# Fitting a nanobody to the strand surface of GroES

The site on the co-chaperonin GroES posed a problem of mixed chemistry: aliphatic side chains lay along its strands, with acidic and basic residues close beside them. A binder had to cover the nonpolar surface without stripping water from charges it could not pair.

Target sequence: MNLRPLHDRVIVKRVENETKTASGIVIPDSAAEKPDQGEVLAVGPGKKNDKGELGAMAVKVGDRVLFGKYSGQTVKVDGDELLVMKEEDLFAVVEK

Starting nanobody (VHH): EVQLVESGGGLVQAGGSLRLSCVASGITIRNDLLAWYRQPPGNERDWVATIYRKLPFYADSVKGRFTVSRDNAKNTLYLQMNSLEPEDTATYYCWDSKNEIWGQGTLVTVSS

This is the structural model for those sequences.
């Protein structure tokens, strides 16, 4: 099954939020309300504006993004769990 | 040293085909998120295609004409480009998300 994001939709795979310290100590999960993170796999062509022109998408493939725990729709494709989201469901791009 | 090297670019007439290769060295690209981008002359870099494990994704502008694939045994990413149009003229880059590295690019010129 192949997915092509329509309009301002984005295909995202979840990534892990937590990182162990150099000593191997697991950082406590005191942020149960933390936004989820994912990596962008595909970006739709954008939404048309009032002049029929496609608006630019604010994210690109490879971006690490933050979003709400219950955002988007989960789709299982060939054993991989992916999210289909609107651009507006994304909170931020993690900058390097 | 970790690097990606693209090849297969060249001059082709509209309607023609090319197959690009991106060979990885110093890393294993098995199951990595890999992408092809292109940068038309004087323009910003545009996403073309992604492969994540066995799942391909395509920009709307190349859907049905381009096919991305990966050969894990050869540590190589491919882009088969068919029905080429002058608007496909660009330098094509491969990109590996895990290592955050780009290739040097390979130029594709499509004449009308």

All structures and changes in binding described here were predicted by computation, and none was observed experimentally. Numbering is sequential along each chain and follows no antibody scheme.

At the start, binder L33, T50, Y52 and F57 surrounded target L41. Binder R53, D60 and E100 formed salt bridges with target D80, R4 and K96, respectively. In each round, a script made substitutions in the best nanobody so far, called the parent.

## The CDR contacts around target D80 and G62

Round 1, L55H/S97H, was predicted to be advantageous. In CDR2, L55 had rested against target V77, D78 and D80. The histidine lay against V77, D80 and L82 and added a hydrogen bond to D80. In CDR3, H97 traded the serine's hydrogen bond with target E39 for one to the G62 backbone, touching both residues, while binder L33 lost contact with E39.

Histidine combines a flat face with polar nitrogens, which plausibly suited this mixed surface. Neither substitution was tested alone, and both were carried forward.

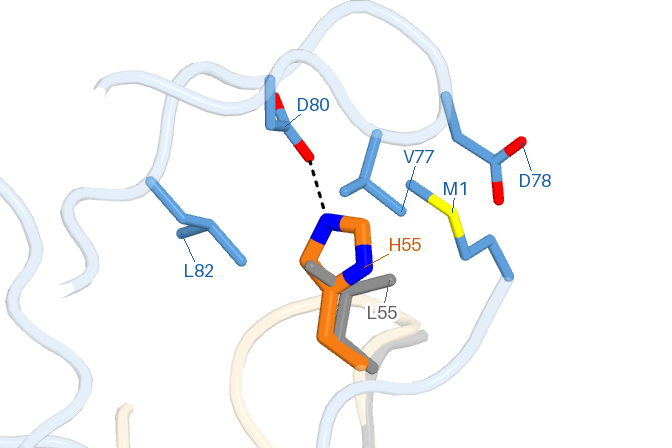
L55H beside target V77, D78, D80 and L82, with the old side chain gray, the new one orange and target residues blue. Only one of the repeated predictions is pictured each time, with dashes for its possible hydrogen bonds; the text follows the consensus of the predictions, so the two can differ.

In round 2, T28I/D32N/Y52W was also predicted to be advantageous, and it became the parent. Y52 had covered target K13 and L41; the larger indole kept both and extended to D80 and L82. CDR1 positions 28 and 32 made no lasting contact before or after. Elsewhere, binder K54 reached target D78, binder W95 reached target V61, and binder H97 left target E39. Broader coverage by tryptophan was the likeliest explanation, though its contribution was not isolated.

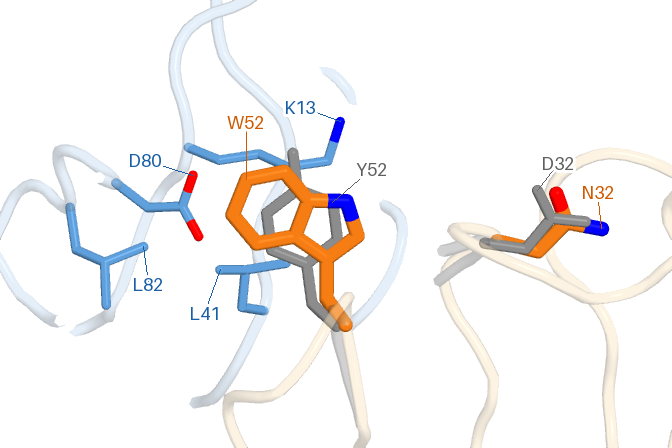
Y52W and D32N, with target K13, L41, D80 and L82.

## The cluster around target L41

The prediction for round 3, T50F/K54S, was severely damaging, and the parent stayed. T50 had both touched target L41 and hydrogen-bonded to its backbone, while K54 had leaned on target D78. The variant could not be placed reliably, so its contacts were unknown. Phenylalanine lacks the hydroxyl and may have crowded the centre of the interface, although shortening the lysine could also have mattered.

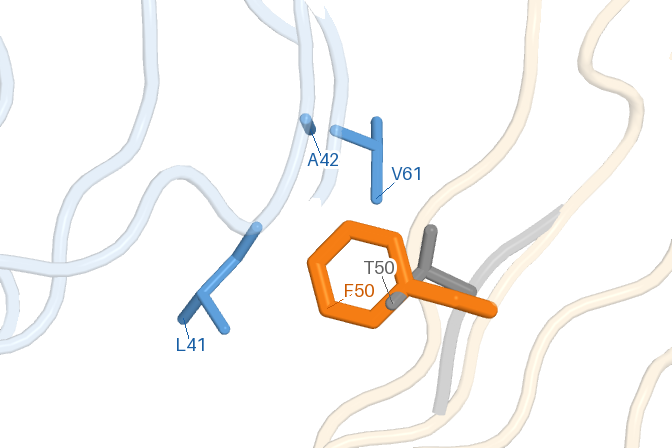
T50F laid onto the parent's pose, near target L41, A42 and V61.

Round 4 brought L33F/T50V/R53G, which was computed to be strongly damaging and was dropped. No dependable binding arrangement emerged. In the parent, L33 and T50 met target L41, and R53 paired with target D80. Valine has nearly the shape of threonine, but its side chain cannot hydrogen-bond, and glycine cannot form the salt bridge. Either loss, or the added bulk at position 33, could have been responsible.

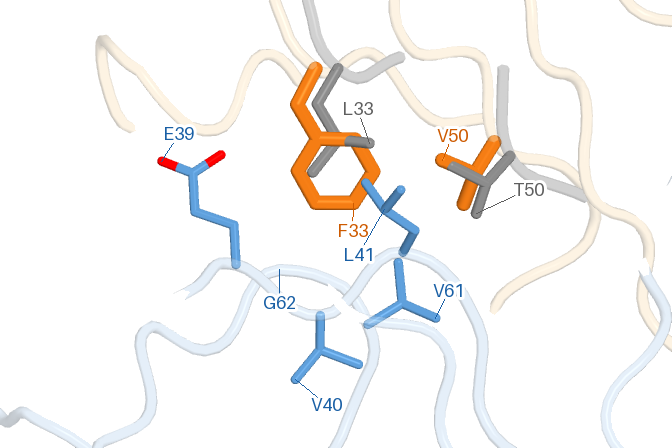
L33F and T50V, with target E39, V40, L41, V61 and G62.

L33Y/F57E/W95Y, in round 5, was predicted to be highly damaging and was not kept. F57 had occupied a hydrophobic patch formed by target L3, I11, L41, A42 and L82. L33 had touched target L41, and W95 had covered target V61 and G62. The new complex was too uncertain to inspect, but burying a carboxylate among aliphatic groups is generally costly, making F57E a reasonable suspect.

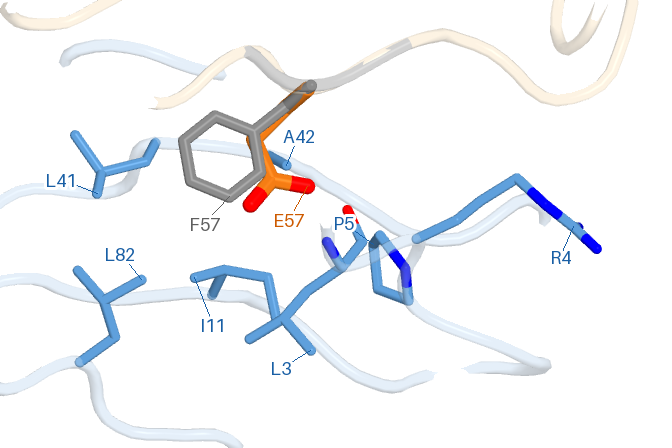
F57E overlaid on the parent's pose, among target L3, I11, L41, A42 and L82.

Round 6, W52H/H55L, was rejected as severely damaging in the prediction, and it yielded no trustworthy geometry. Histidine was probably too small to span target K13, L41, D80 and L82 as W52 had. Restoring leucine at position 55 removed the group that hydrogen-bonded to target D80. The starting design had accommodated that leucine, so the reversion alone seemed an incomplete explanation.

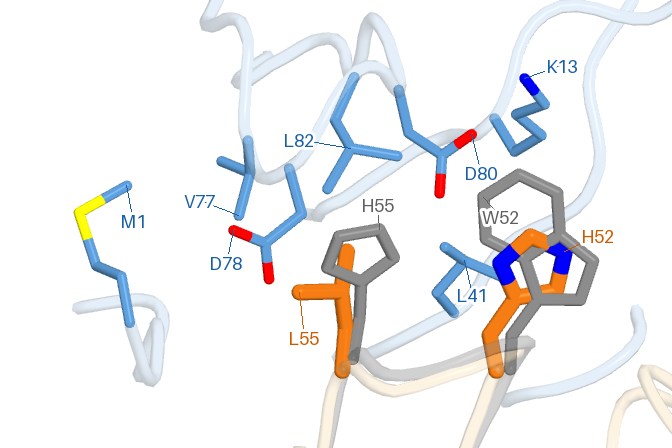
H55L and W52H, with target K13, L41, V77, D80 and L82.

## CDR1 and the neighbourhood of target E39

Round 7 introduced L33I/N99Y/E100D, a combination predicted to be advantageous. Where L33 had touched only target L41, I33 also reached K13 and E39. Isoleucine branches nearer the backbone than leucine, so the same nonpolar volume may have fitted better against L41 and the carbon stems of its charged neighbours. CDR3 positions 99 and 100 had no persistent contact in either design, leaving their share unknown. All three substitutions passed into the parent.

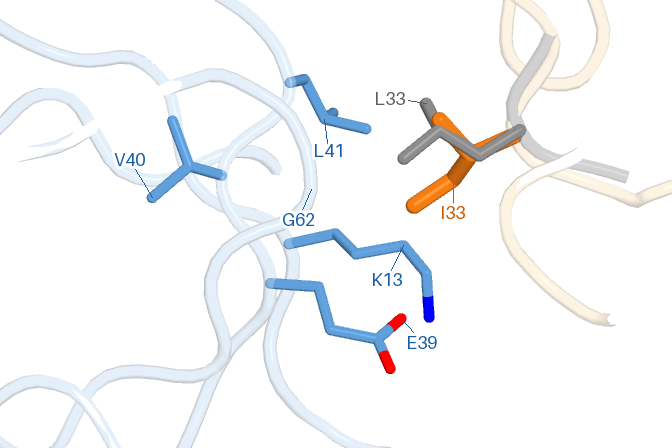
L33I beside target K13, E39, V40, L41 and G62.

I29L/R30K was predicted to be tolerated in round 8, with essentially no change. Both substitutions conserved side-chain character at CDR1 positions that did not steadily engage the target. A salt bridge appeared between binder D100 and target K96 but brought no evident benefit, and the parent was retained.

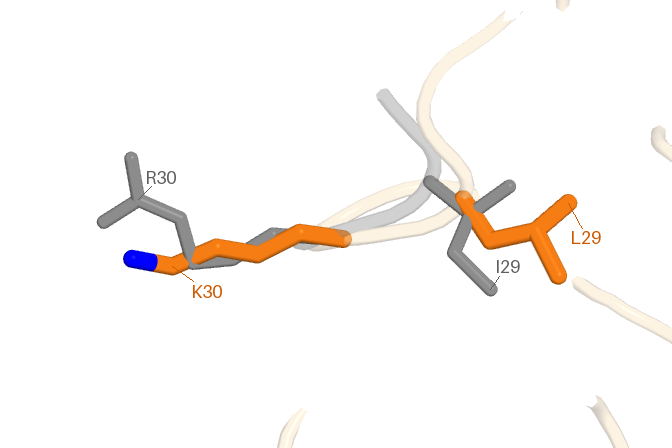
I29L and R30K, with no target residue near enough to be drawn.

For round 9, the model found I33V/Y58L strongly damaging, and the pair was discarded. I33 had contacted target K13, E39 and L41, whereas Y58 had only grazed target R4. The variant had no credible placement. Valine might have fallen short of the surface, or Y58 might have supported CDR2 from within the binder, but the contacts did not explain so large an effect.

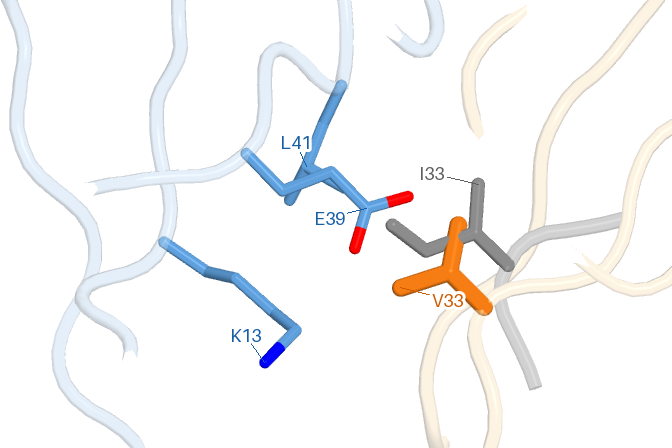
I33V near target K13, E39 and L41.

## CDR2 between the target's strands and N-terminus

Round 10, T50N/P56G/F57W, was predicted to be severely damaging and went no further. N50 lost the threonine's hydrogen bond to the target L41 backbone and merely brushed V40, L41 and V61. The G56 backbone hydrogen-bonded to target N2, where proline had rested. W57 hydrogen-bonded to the target L3 backbone and still covered L41, A42 and L82, but no longer I11.

Farther away, binder W47 lost target A42, and binder D60 lost both its salt bridge to target R4 and its contact with P45. Binder H97 gained a hydrogen bond to target E39. The new hydrogen bonds apparently did not compensate for disturbing the centre and the framework contacts.

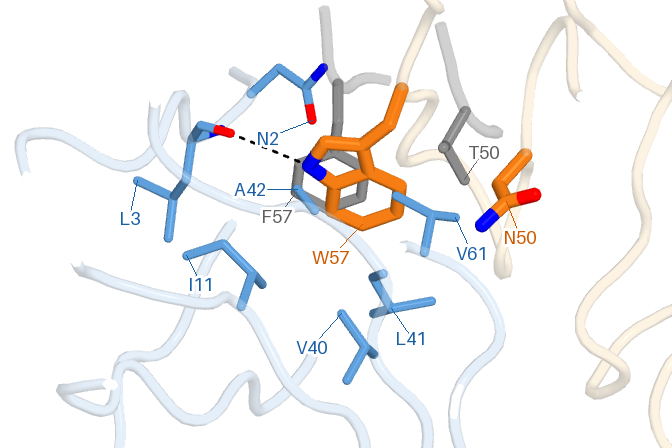
F57W and T50N, with target L3, I11, V40, L41, A42 and V61.

In round 11, I33K/T50A/Y58T was set aside with a highly damaging prediction. How the variant would sit on GroES remained unresolved. Lysine put a positive charge where I33 had met target K13 and L41, possibly a poor trade even with E39 nearby. Alanine removed the hydroxyl that bonded to the target L41 backbone, and threonine replaced a ring that had skimmed target R4.

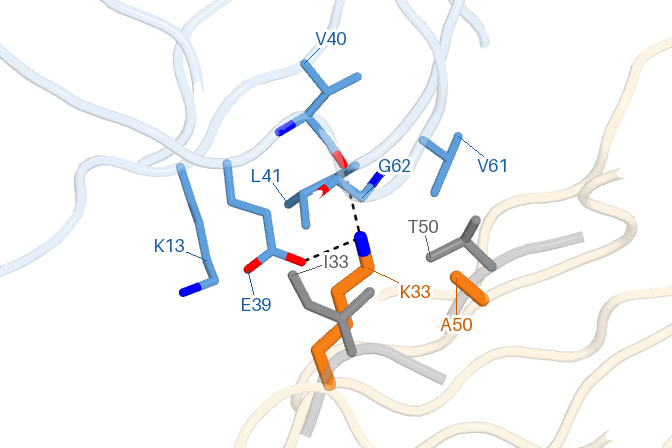
I33K and T50A, with target K13, E39, L41 and V61.

T50K/R53Y/Y58W followed in round 12 and was modelled as strongly damaging, leaving the parent in place. No reliable complex was obtained. A long, charged lysine seemed ill suited to the space T50 had filled against target L41, and tyrosine could not reproduce the charge pairing of R53 with target D80. The effect of a larger ring near target R4 could not be separated.

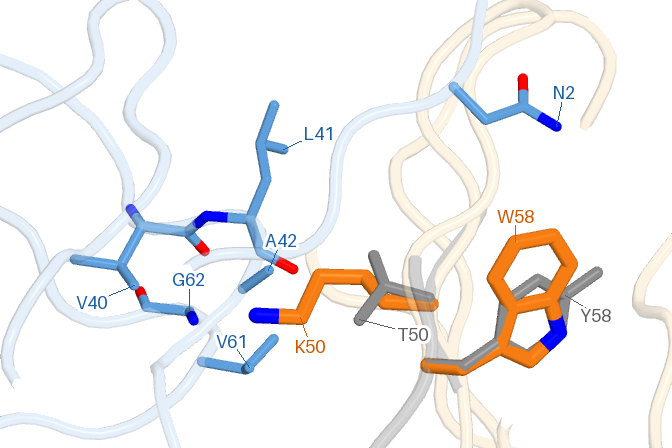
T50K and Y58W laid onto the parent's pose, with target N2, L41, A42 and V61.

Round 13 tested R53D/P56S/W95H, which was predicted to be severely damaging and was dropped. The binding mode was uncertain, but aspartate would have turned the attraction between binder R53 and target D80 into likely repulsion. Serine also gave up the rigidity of the proline beside target N2, and histidine offered target G62 less surface than W95 had.

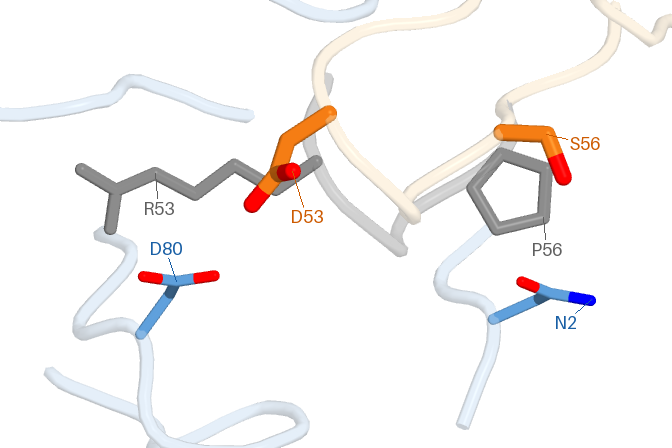
R53D and P56S beside target N2 and D80.

The computed outcome of round 14, I33F/W52F/R53K, was damaging, though less severely so. F33 kept target L41 but exchanged K13 and E39 for V40, V61 and G62. F52 retained target K13 and L41 while losing D80 and L82. K53 preserved the salt bridge to target D80 and lay against it, and binder Y37 gained a hydrogen bond to the target V61 backbone. With the charge pair intact, the altered packing at positions 33 and 52 seemed the likelier cost. The parent stood.

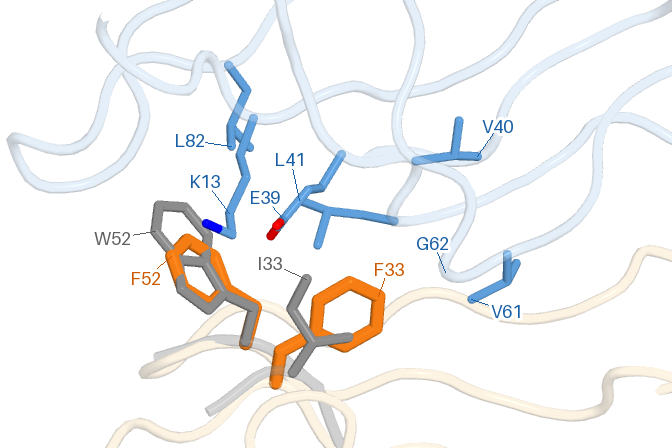
I33F and W52F, with target K13, E39, L41, V61, G62 and L82.

R53M/F57W/Y58I, in round 15, was predicted to be highly damaging and was not adopted. The nanobody found no well-defined position. Methionine kept much of arginine's length but lacked the charge for target D80, and isoleucine removed the ring near target R4. As in round 10, tryptophan may have been too large for the patch around target I11 that F57 had filled.

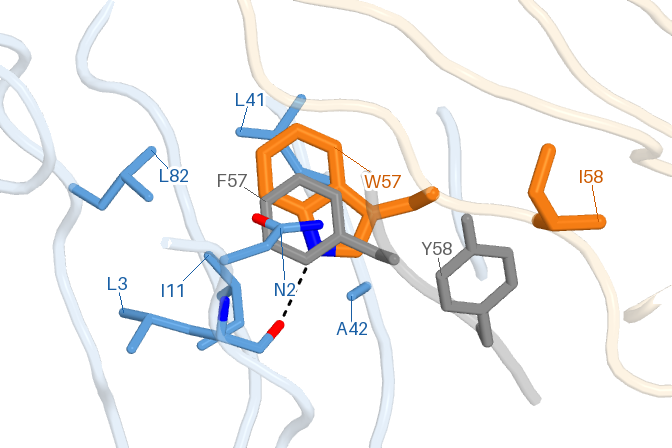
F57W and Y58I, with target L3, I11, L41, A42 and L82.

Round 16, I33Q/T50I/H55V, drew a strongly damaging prediction and was discarded. Its contacts could not be assigned with confidence. Glutamine brought a polar amide to the position where I33 had covered target L41, while the aliphatic residues at 50 and 55 could not hydrogen-bond to target L41 and D80. Polarity had plausibly been added where packing was useful and removed where it had partners.

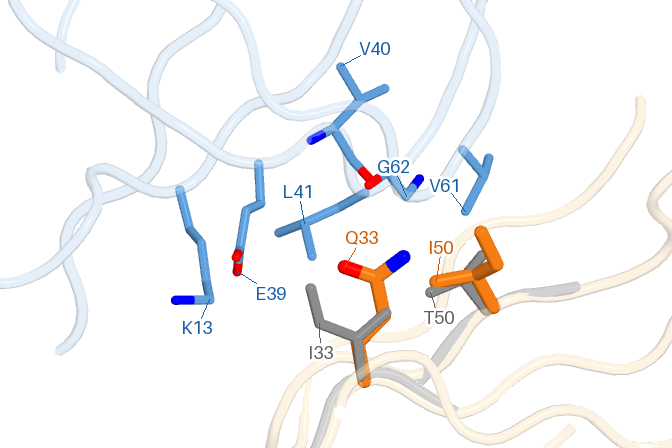
I33Q and T50I overlaid on the parent's pose, with target K13, E39, L41 and V61.

In round 17, F57Y/Y58P was predicted to be severely damaging, so the parent remained. No convincing docked structure resulted. Tyrosine would have added a hydroxyl where F57 met nonpolar target residues such as L3 and I11. Y58 had only faint contact with target R4, but proline restricts the backbone and could have displaced its neighbour.

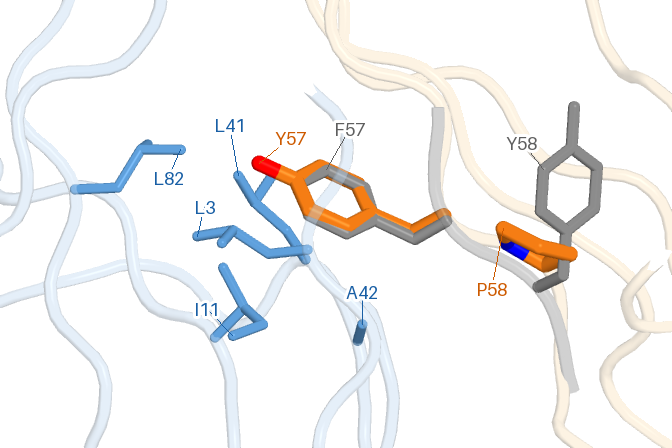
F57Y and Y58P, with target L3, I11, L41, A42 and L82.

## The CDR1 and CDR3 flanks

Round 18, R30K/L34V, was computed to be tolerated, about level with the parent, and was not carried forward. Neither position held a stable target contact before or after. Binder I33 lost its contact with target E39 at no apparent cost, suggesting that this particular contact was dispensable.

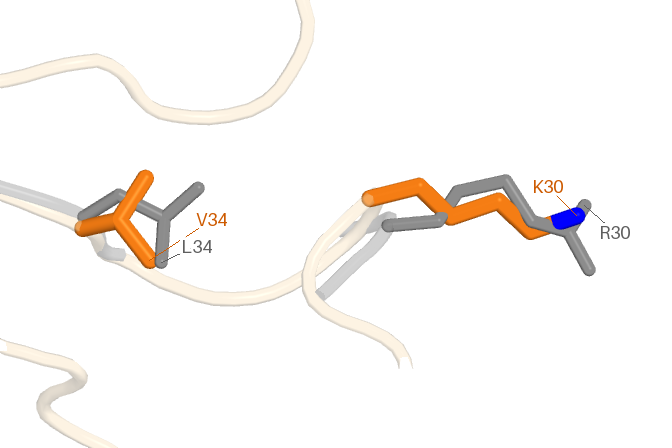
R30K and L34V, with no target residue within drawing distance.

R53F/Y58F/W95L was predicted to be strongly damaging in round 19 and was rejected. The variant's orientation on the target was undetermined. F53 could not form the salt bridge to target D80, and leucine replaced the broad indole that had lain over target G62. Both seemed more consequential than removing the Y58 hydroxyl, although the round could not distinguish them.

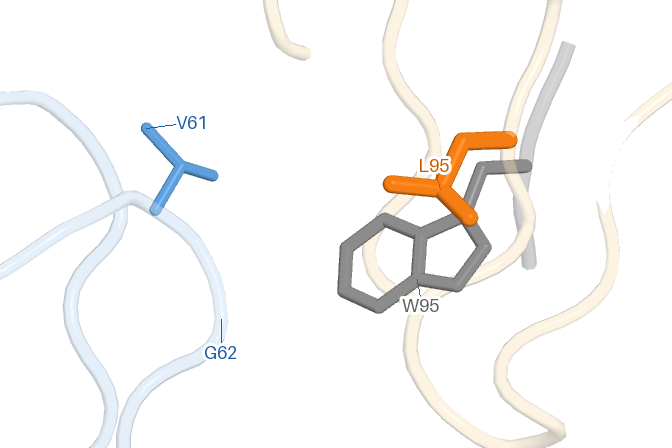
W95L beside target V61 and G62.

## The whole interface

The best design overall came from round 7 and carried T28I/D32N/L33I/Y52W/L55H/S97H/N99Y/E100D. It was predicted to be far better than the start, with moderate confidence in its modelled interface.

Final nanobody: EVQLVESGGGLVQAGGSLRLSCVASGIIIRNNILAWYRQPPGNERDWVATIWRKHPFYADSVKGRFTVSRDNAKNTLYLQMNSLEPEDTATYYCWDHKYDIWGQGTLVTVSS

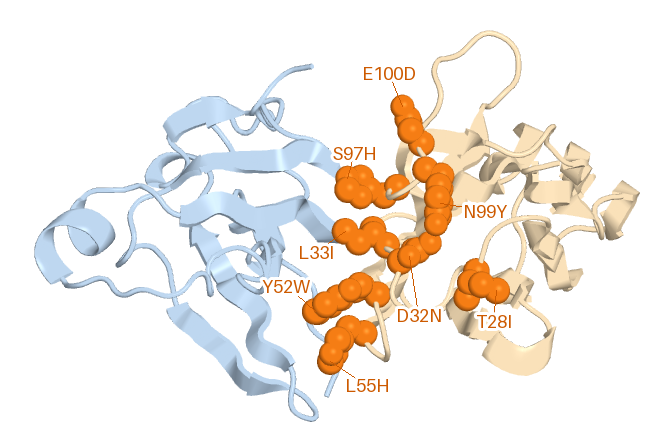
The whole final complex, with the target pale blue, the binder pale orange and side chains that differ from the start as orange spheres.

The predictions favored a close fit around target L41, with isoleucine at binder position 33, threonine at 50 bonding to the target backbone, a broad tryptophan at 52 and phenylalanine at 57 in the aliphatic patch. Around that centre, they favored a positive charge at 53 and a hydrogen-bonding histidine at 55 for target D80, with binder W95 and H97 over target G62. In the framework, W47 covered target A42 and V61, and D60 paired with target R4.

The predictions disfavored every variant that replaced binder T50, F57 or W95, shrank W52, or removed the positive charge at 53. The same held for replacing binder Y58, despite its slight contact. Because substitutions always came in groups, these preferences remain inferences. Conservative changes at noncontacting CDR1 positions were tolerated, whereas designs that brought charge or extra bulk to positions 33, 50 or 57 consistently fared worse in the model.